The starting design is an 89-residue helical minibinder that rests against a bacterial endonuclease, mainly through its first and third helices.

Target sequence: MNRVLKIYDALYKYYGPQSWWPGDDWFEVTIGAILTQNTSWKNVEKAIENLKVEGVLSPQKLCDLEENRLSNLIKPAGFYNVKSKRIKNFLNWLKQYDFDLEKIKEKDFLRLRDELLSIKGIGNETADSILLYAFEYPIFVVDAYTKRMFKRLGLVDSDTYEKVQTFFEDNLKRDLKLYNEYHALIVKHSKDICKKTPKCDDCFLKEECSYYLEQKNKR

Starting binder: NPLNTPQGKADRKDLFKQIDLETEDEDYKAVLKTAYIIIKEAGFTEEEIEEFLPAYLEYIKGYGLETPEELVAAFETMYAELLAERAAQ

The two are predicted to dock like this:
Amino acid sequence: MNRVLKIYDALYKYYGPQSWWPGDDWFEVTIGAILTQNTSWKNVEKAIENLKVEGVLSPQKLCDLEENRLSNLIKPAGFYNVKSKRIKNFLNWLKQYDFDLEKIKEKDFLRLRDELLSIKGIGNETADSILLYAFEYPIFVVDAYTKRMFKRLGLVDSDTYEKVQTFFEDNLKRDLKLYNEYHALIVKHSKDICKKTPKCDDCFLKEECSYYLEQKNKR
Amino acid sequence: NPLNTPQGKADRKDLFKQIDLETEDEDYKAVLKTAYIIIKEAGFTEEEIEEFLPAYLEYIKGYGLETPEELVAAFETMYAELLAERAAQ
Repeated sequence: MNRVLKIYDALYKYYGPQSWWPGDDWFEVTIGAILTQNTSWKNVEKAIENLKVEGVLSPQKLCDLEENRLSNLIKPAGFYNVKSKRIKNFLNWLKQYDFDLEKIKEKDFLRLRDELLSIKGIGNETADSILLYAFEYPIFVVDAYTKRMFKRLGLVDSDTYEKVQTFFEDNLKRDLKLYNEYHALIVKHSKDICKKTPKCDDCFLKEECSYYLEQKNKR
Repeated sequence: NPLNTPQGKADRKDLFKQIDLETEDEDYKAVLKTAYIIIKEAGFTEEEIEEFLPAYLEYIKGYGLETPEELVAAFETMYAELLAERAAQ
């Protein structure tokens, strides 16, 4: 069993299933992914609730909503003017498919990913989060927590998004549930233990962690 | 000083709140707020700042930059580009 899968098993054993991504349907999950381009899911939840209370959280209604009104409703998510523009850009793209996920799923995966990346304001992490969590394509999502944690473990360097993504995909079977749960467990560990100032003495991965072992040797 | 007008105070307060919502990293919050002050005092519009700060945050997060030296160097590079764009107008 390779080390990447051993780490997954240890994370899963310790934390249990995370059950990502919360949302009522693929569209809500997609809007959540765009709103969560940084942190603080709590604030994204407030923004989503505002959209639900207003009755506009559906593709056509959100597409027709005036941009300033959208900005006001999503204020709890922060950077709301930029994020409202990103949502409108995504909706303009989605309109080309008549807001129909089944038409989108008929596209070749690489073509679809290229289209998402061409949407102004939608980068690698957001595009792949939409693909994984909303469109249910098995693609590994890389974020800053992934890079920091696995650099500390000694498994990746300061590599591009794509190199880190390829590293995970080469070491794991291409499985939707595995990719989903691994991404969520990495975030959980990074927030609870492997923080910016890591709680290494409490870390169940420490005995095979380059960062921890190097700090011990410097003493 | 554009930060001291009633509108400037309101704009700063709003954008600092947005920064606090976007990241839990205290060093990232600090460097974004400092960047806001610098760029605002240099006479850039609120629209220009709202384009700059999210891009700067995405860059430092994307490269996993953590030390003050790394964060400042990234800011100086991106801000130099912003200044060059204004000078070319």

All structures and binding effects described here are predictions, and nothing has been measured.

Binder helix 1 lies along the target's Gly78, Phe79 and Tyr80. Helix 3 also meets Phe79 and reaches the target's Asn38, Arg86 and Lys147, while the binder's Asp25 and Asp27 pair with target Lys196. Each mutant is compared with the reference, the best design so far, beginning with this one.

## Gly64Leu

Problem: What does Gly64Leu do in the binder loop after helix 3?

Solution: It is predicted to improve binding greatly, and the mutant becomes the reference. Glycine has no lasting contact with the target, whereas leucine rests against target Ala144 and Arg148. The added nonpolar contact probably outweighs what is lost elsewhere: binder Gln18 leaves target Gly78, and binder Glu51 gives up its salt bridge to target Lys85.

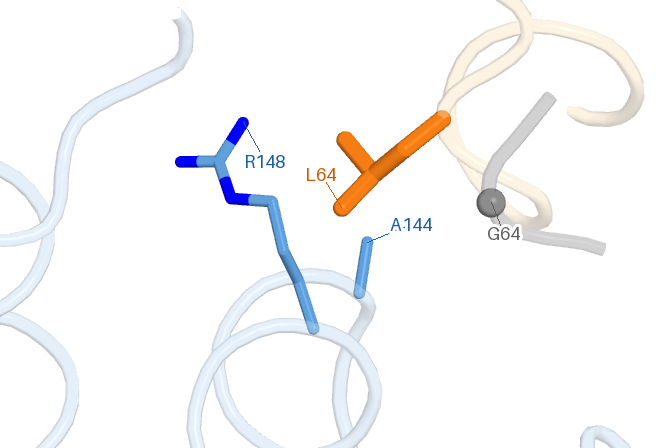
Gly64Leu with the old residue in gray, the new one in orange, and target Ala144 and Arg148 in blue. Only one of the repeated predictions is pictured each time, with dashes for its possible hydrogen bonds; the discussion ignores those that don't recur across predictions.

## Leu64Ala

Problem: How does Leu64Ala, a smaller side chain in the same loop, fare?

Solution: The mutation is predicted to impair binding, so leucine stays. Alanine only grazes target Ala144 and no longer reaches Arg148, and some packing elsewhere disappears too. A methyl group seems too short to cover this patch.

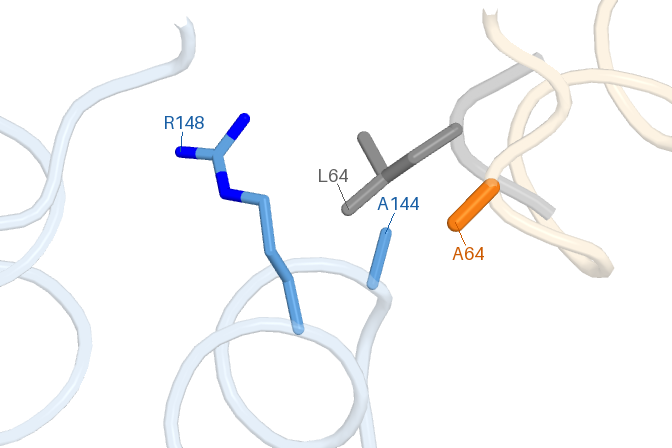
Leu64Ala beside target Ala144 and Arg148.

## Glu22Asp

Problem: What follows when Glu22Asp shortens an acidic side chain in binder helix 1?

Solution: This is predicted to be very damaging, and the reference stands. Glutamate lies against target Asn38, Gly78 and Phe79 and forms a salt bridge with Lys83. The mutant cannot be placed reliably on the target, so there are no new contacts to explain the result.

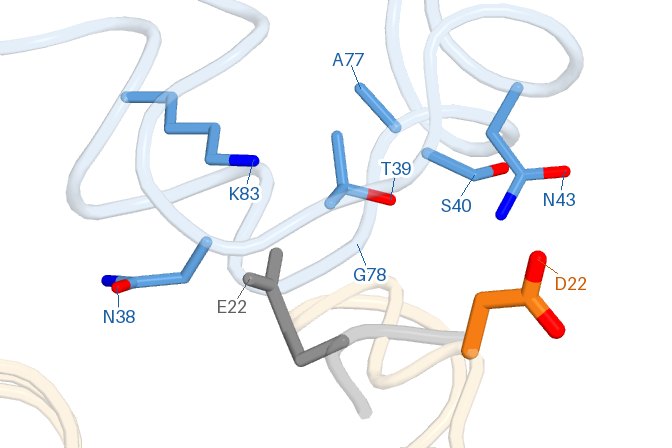
Glu22Asp laid onto the reference pose, with target residues including Asn38, Gly78 and Lys83.

## Leu64Trp

Problem: Leu64Trp puts a large aromatic ring in the binder loop. What is the effect?

Solution: It is predicted to impair binding and is set aside. Tryptophan keeps leucine's partners, target Ala144 and Arg148, while adding contact with Tyr145 and a hydrogen bond to the Ala144 backbone. These gains do not explain the decline, though the rigid ring may be harder to accommodate.

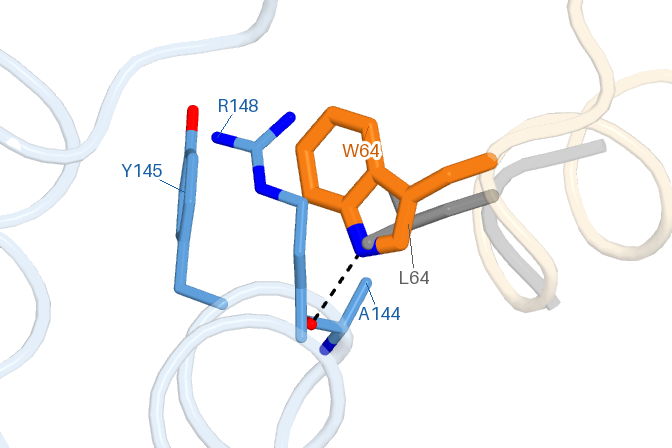
Leu64Trp with target Ala144, Tyr145 and Arg148.

## Tyr63Lys

Problem: How does a positive charge from Tyr63Lys, at the end of binder helix 3, affect the design?

Solution: The mutation is predicted to be advantageous and joins Leu64 in the reference. Tyrosine has no regular partner on the target, but lysine forms a salt bridge with target Asp159. Its long, flexible side chain appears well suited to reaching this acidic loop residue.

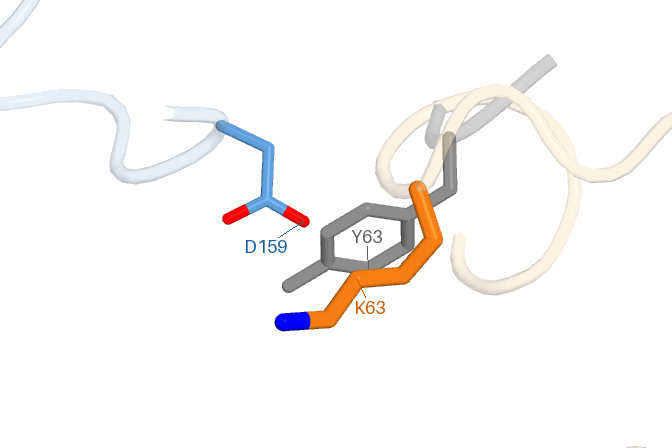
Tyr63Lys and target Asp159.

## Leu57Val

Problem: What comes of Leu57Val within binder helix 3?

Solution: Valine is predicted to impair binding, and Leu57 remains. Leucine only brushes target Phe79 in this reference, while valine sits against target Asn38. Binder Glu22 and Lys61 also gain contacts with Asn38, but Glu22 loses target Gln37 and Lys83, and binder Ile19 loses Phe79. This rearrangement, or valine's lower preference for helices, may be the cost.

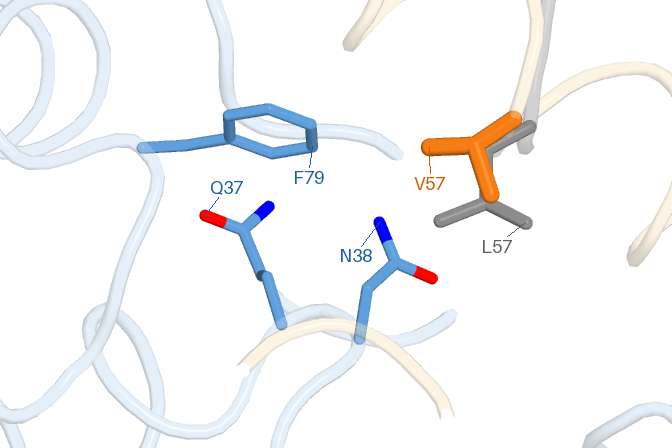
Leu57Val among target Gln37, Asn38 and Phe79.

## Leu21His

Problem: How does binder helix 1 respond to the polar ring of Leu21His?

Solution: The change is predicted to be severely damaging and is not kept. Leucine covers target Pro76 and Gly78. With histidine, that packing gives way to hydrogen bonds from the binder backbone to target Thr39 and Asn43, which apparently cannot replace a close nonpolar fit.

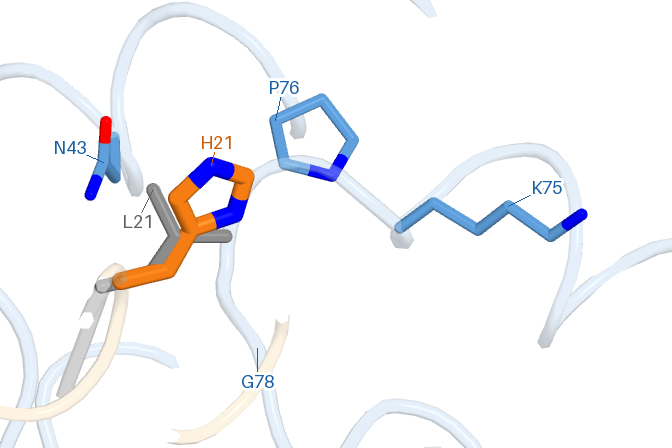
Leu21His near target Asn43, Lys75, Pro76 and Gly78.

## Asp27Gln

Problem: What happens when Asp27Gln removes a charge from binder helix 2?

Solution: It is predicted to impair binding sharply, so Asp27 stays. The salt bridge to target Lys196 dwindles to a glancing contact with neutral glutamine. Binder Leu57 gains target Asn38 and binder Glu22 loses target Gln37, but the missing charge pair is the likeliest cause.

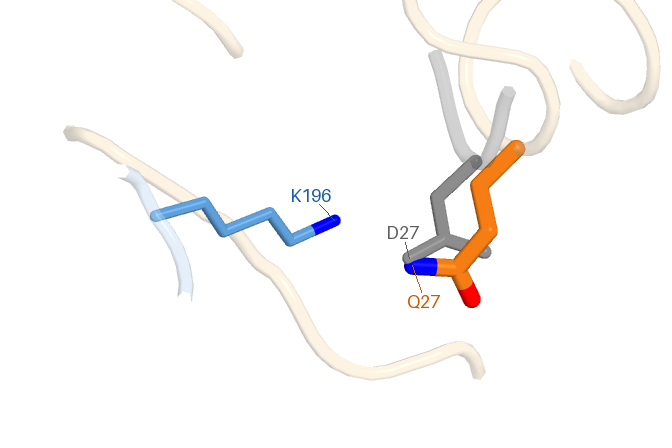
Asp27Gln and target Lys196.

## Leu21Trp

Problem: What does Leu21Trp, a bulkier hydrophobic residue in binder helix 1, bring?

Solution: Tryptophan is predicted to be highly damaging, leaving the reference unchanged. It gives up leucine's contacts with target Pro76 and Gly78 and finds no stable replacement. Binder Asp14 and Glu22 also lose packing, which suggests that the ring fits poorly and unsettles the helix.

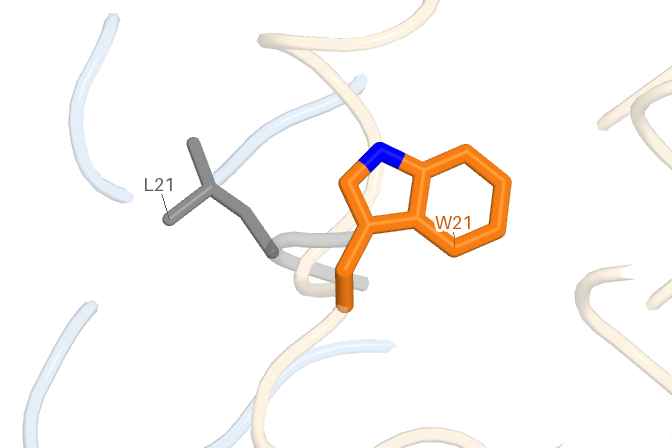
Leu21Trp, with the reference binder laid onto the mutant's pose and no target residue near enough to draw.

## Glu22Ala

Problem: Glu22Ala trims a charged side chain in binder helix 1 to a methyl group. How does it fare?

Solution: It is predicted to improve binding and is carried forward. Glutamate contacts target Gln37 and Phe79 and pairs with Lys83, whereas alanine nestles against Asn38 and Phe79. Binder Leu57 and Glu58 now engage Asn38 too, although binder Ile19 and Pro54 lose some packing. A small, helix-favoring residue may let the binder settle around Asn38, making the salt bridge dispensable. Loss of that bridge alone is therefore unlikely to explain Glu22Asp.

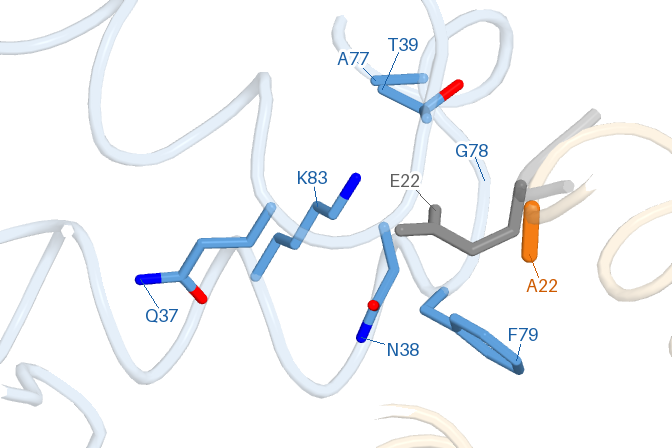
Glu22Ala with target residues including Gln37, Asn38, Phe79 and Lys83.

## Ile19Phe

Problem: What is the effect of an aromatic ring at Ile19Phe, in binder helix 1?

Solution: The mutation is predicted to impair binding greatly and is dropped. Isoleucine hardly reaches target Phe79. Phenylalanine lies against it, but binder Leu15 and Leu53 lose their own contacts with that ring, so the newcomer seems to displace better-fitting neighbors.

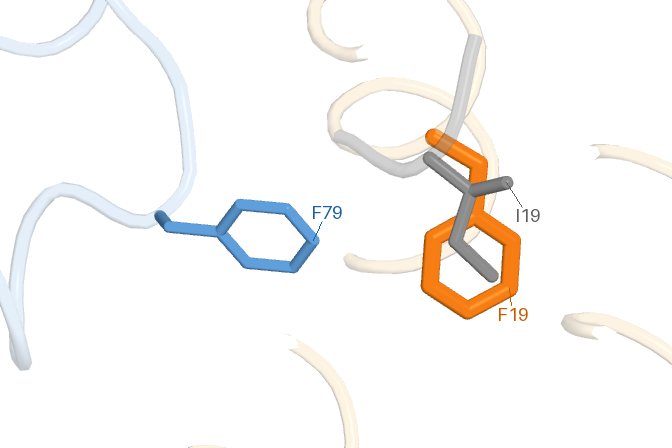
Ile19Phe beside target Phe79.

## Glu66Asp

Problem: Does Glu66Asp, in the binder loop after helix 3, make a difference?

Solution: It is predicted to be tolerated, with essentially no change, and the reference keeps Glu66. Glutamate only skims target Arg148 and Lys196, and aspartate has no persistent contact. There is probably little here to lose.

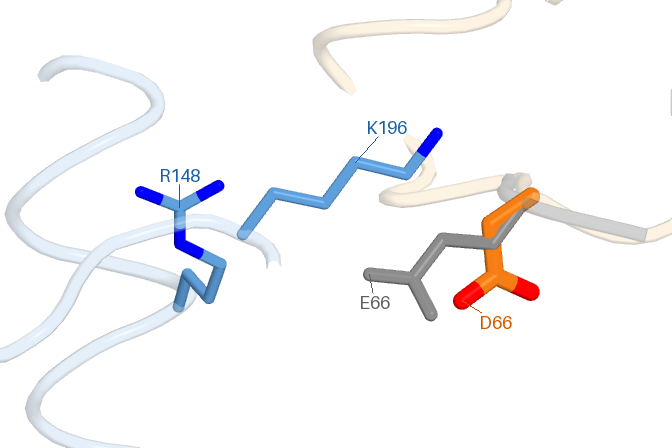
Glu66Asp with target Arg148 and Lys196.

## Leu21Ala

Problem: How does the small side chain of Leu21Ala serve binder helix 1?

Solution: Alanine is predicted to be very damaging, and leucine is retained. The backbone hydrogen bond to target Thr39 survives and another forms to Asn43, but this position no longer covers target Gly78. Binder Gln18 picks up Gly78, while binder Gly62 loses its hydrogen bond to target Lys147. Together with histidine and tryptophan, alanine suggests that leucine's particular size and shape matter.

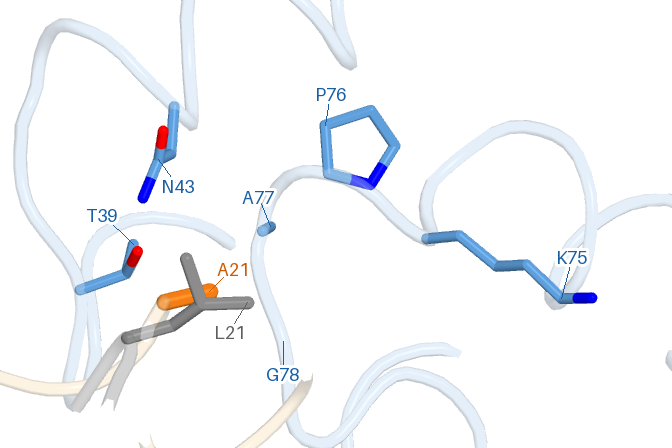
Leu21Ala with target residues including Thr39, Asn43, Pro76 and Gly78.

## Leu64Phe

Problem: What does Leu64Phe do in the binder loop after helix 3?

Solution: It is predicted to impair binding, so Leu64 stays. Leucine touches target Ala144, Lys147 and Arg148. Phenylalanine exchanges Lys147 for Tyr145, and the backbone of binder Gly62 loses its hydrogen bond to Lys147. As with tryptophan, a ring may fit this patch less comfortably than a branched aliphatic chain.

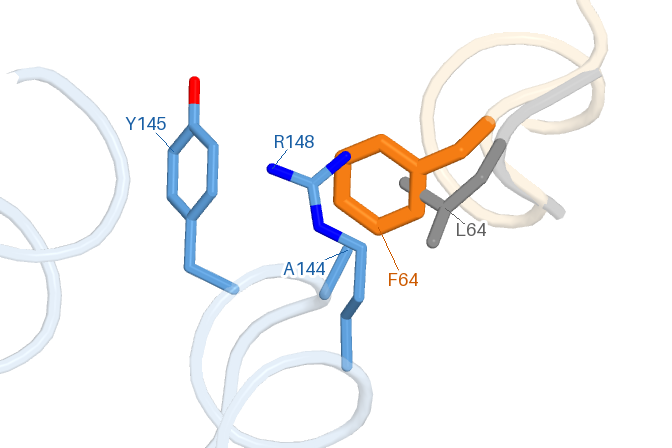
Leu64Phe near target Ala144, Tyr145 and Arg148, with the reference binder laid onto the mutant's pose.

## Lys63Arg

Problem: Lys63Arg exchanges one basic residue for another at the end of binder helix 3. What results?

Solution: The exchange is predicted to leave binding about the same, and lysine remains. Its salt bridge with target Asp159 becomes only a faint contact with arginine. The retained positive charge may be enough without a close pairing.

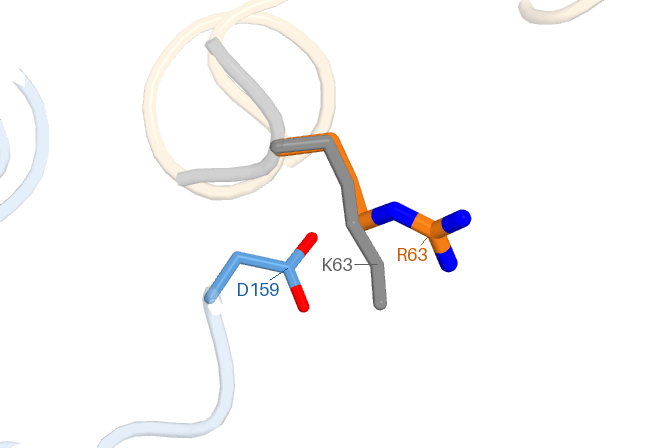
Lys63Arg and target Asp159.

## Gln18Ile

Problem: What happens when Gln18Ile makes a polar position in binder helix 1 hydrophobic?

Solution: The mutation is predicted to be damaging and is not adopted. Both side chains lie against target Phe79 and Tyr80, but only glutamine can hydrogen bond to their backbone. Binder Asp14 also loses its hydrogen bond to Tyr80, and binder Leu15 leaves Phe79. The amide probably helps align the helix.

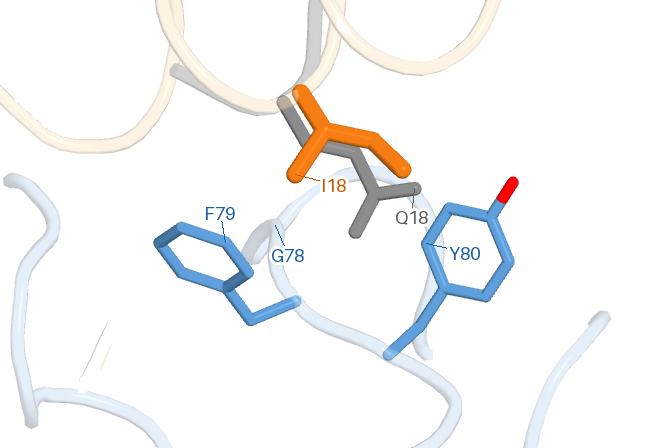
Gln18Ile alongside target Gly78, Phe79 and Tyr80.

## Pro54Ile

Problem: How does replacing a proline in binder helix 3, through Pro54Ile, affect the design?

Solution: Isoleucine is predicted to impair binding, so Pro54 is kept. It retains proline's contact with target Phe79 and adds Val82, yet binder Leu15 and Gln18 stop packing against Phe79. The extra bulk may disturb how the helices share that ring.

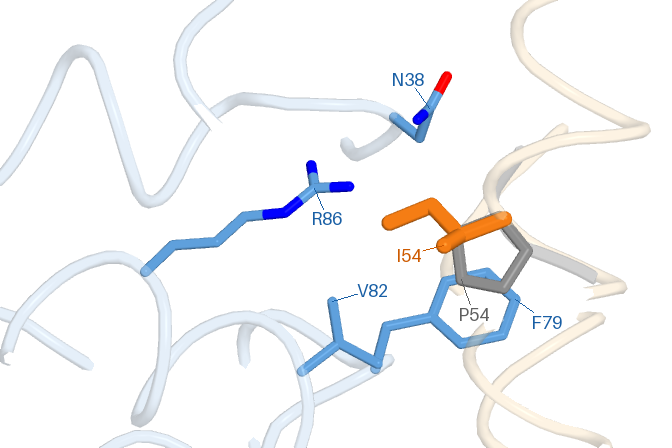
Pro54Ile among target Asn38, Phe79, Val82 and Arg86.

## Asp14Ile

Problem: What follows from Asp14Ile, an acidic-to-nonpolar change in binder helix 1?

Solution: It is predicted to be strongly damaging, and the reference holds. Aspartate rests against target Tyr80 and hydrogen bonds to it. Isoleucine scarcely meets the tyrosine, and binder Leu15 loses target Phe79. Tyr80 appears to need a polar partner here.

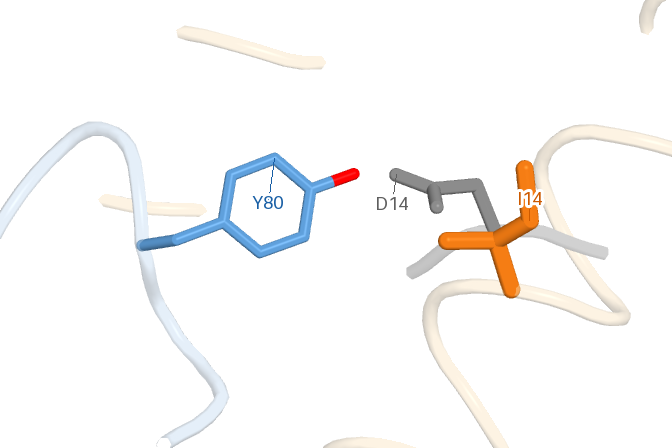
Asp14Ile beside target Tyr80.

## The best design and what the target favors

The best design is Glu22Ala/Tyr63Lys/Gly64Leu. It is predicted to bind far better than the starting design, and its interface is modelled with confidence.

Final binder: NPLNTPQGKADRKDLFKQIDLATEDEDYKAVLKTAYIIIKEAGFTEEEIEEFLPAYLEYIKGKLLETPEELVAAFETMYAELLAERAAQ

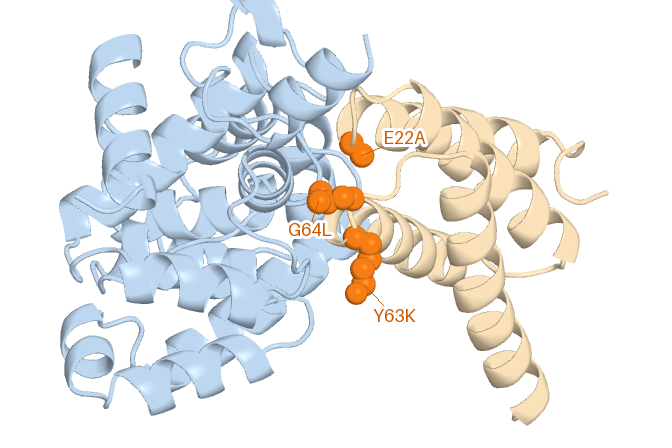
The whole final complex, with the target in pale blue, the binder in pale orange and the Glu22Ala/Tyr63Lys/Gly64Leu side chains as orange spheres.

The predictions favor a close fit around the target's Gly78, Phe79 and Tyr80. Binder Leu15, Ala22, Leu53 and Pro54 surround Phe79 with nonpolar side chains, Leu21 covers Gly78, and Asp14 and Gln18 supply hydrogen bonds. Position 22 does best with a small residue beside target Asn38, which binder Leu57, Glu58 and Lys61 also engage.

Farther out, they favor an acidic residue at binder position 27 for target Lys196, a basic one at 63 for target Asp159, and a medium-sized aliphatic one at 64 for target Ala144, Lys147 and Arg148. Binder position 66 accepts either acidic residue.

The predictions argue against aromatic rings at binder positions 19, 21 and 64, extra bulk at 54, shorter replacements for the leucines at 21, 57 and 64, and aspartate at 22. They also disfavor removing the hydrogen-bonding groups at 14 and 18 or the charge at 27. An added contact should always be weighed against the neighboring contacts it displaces.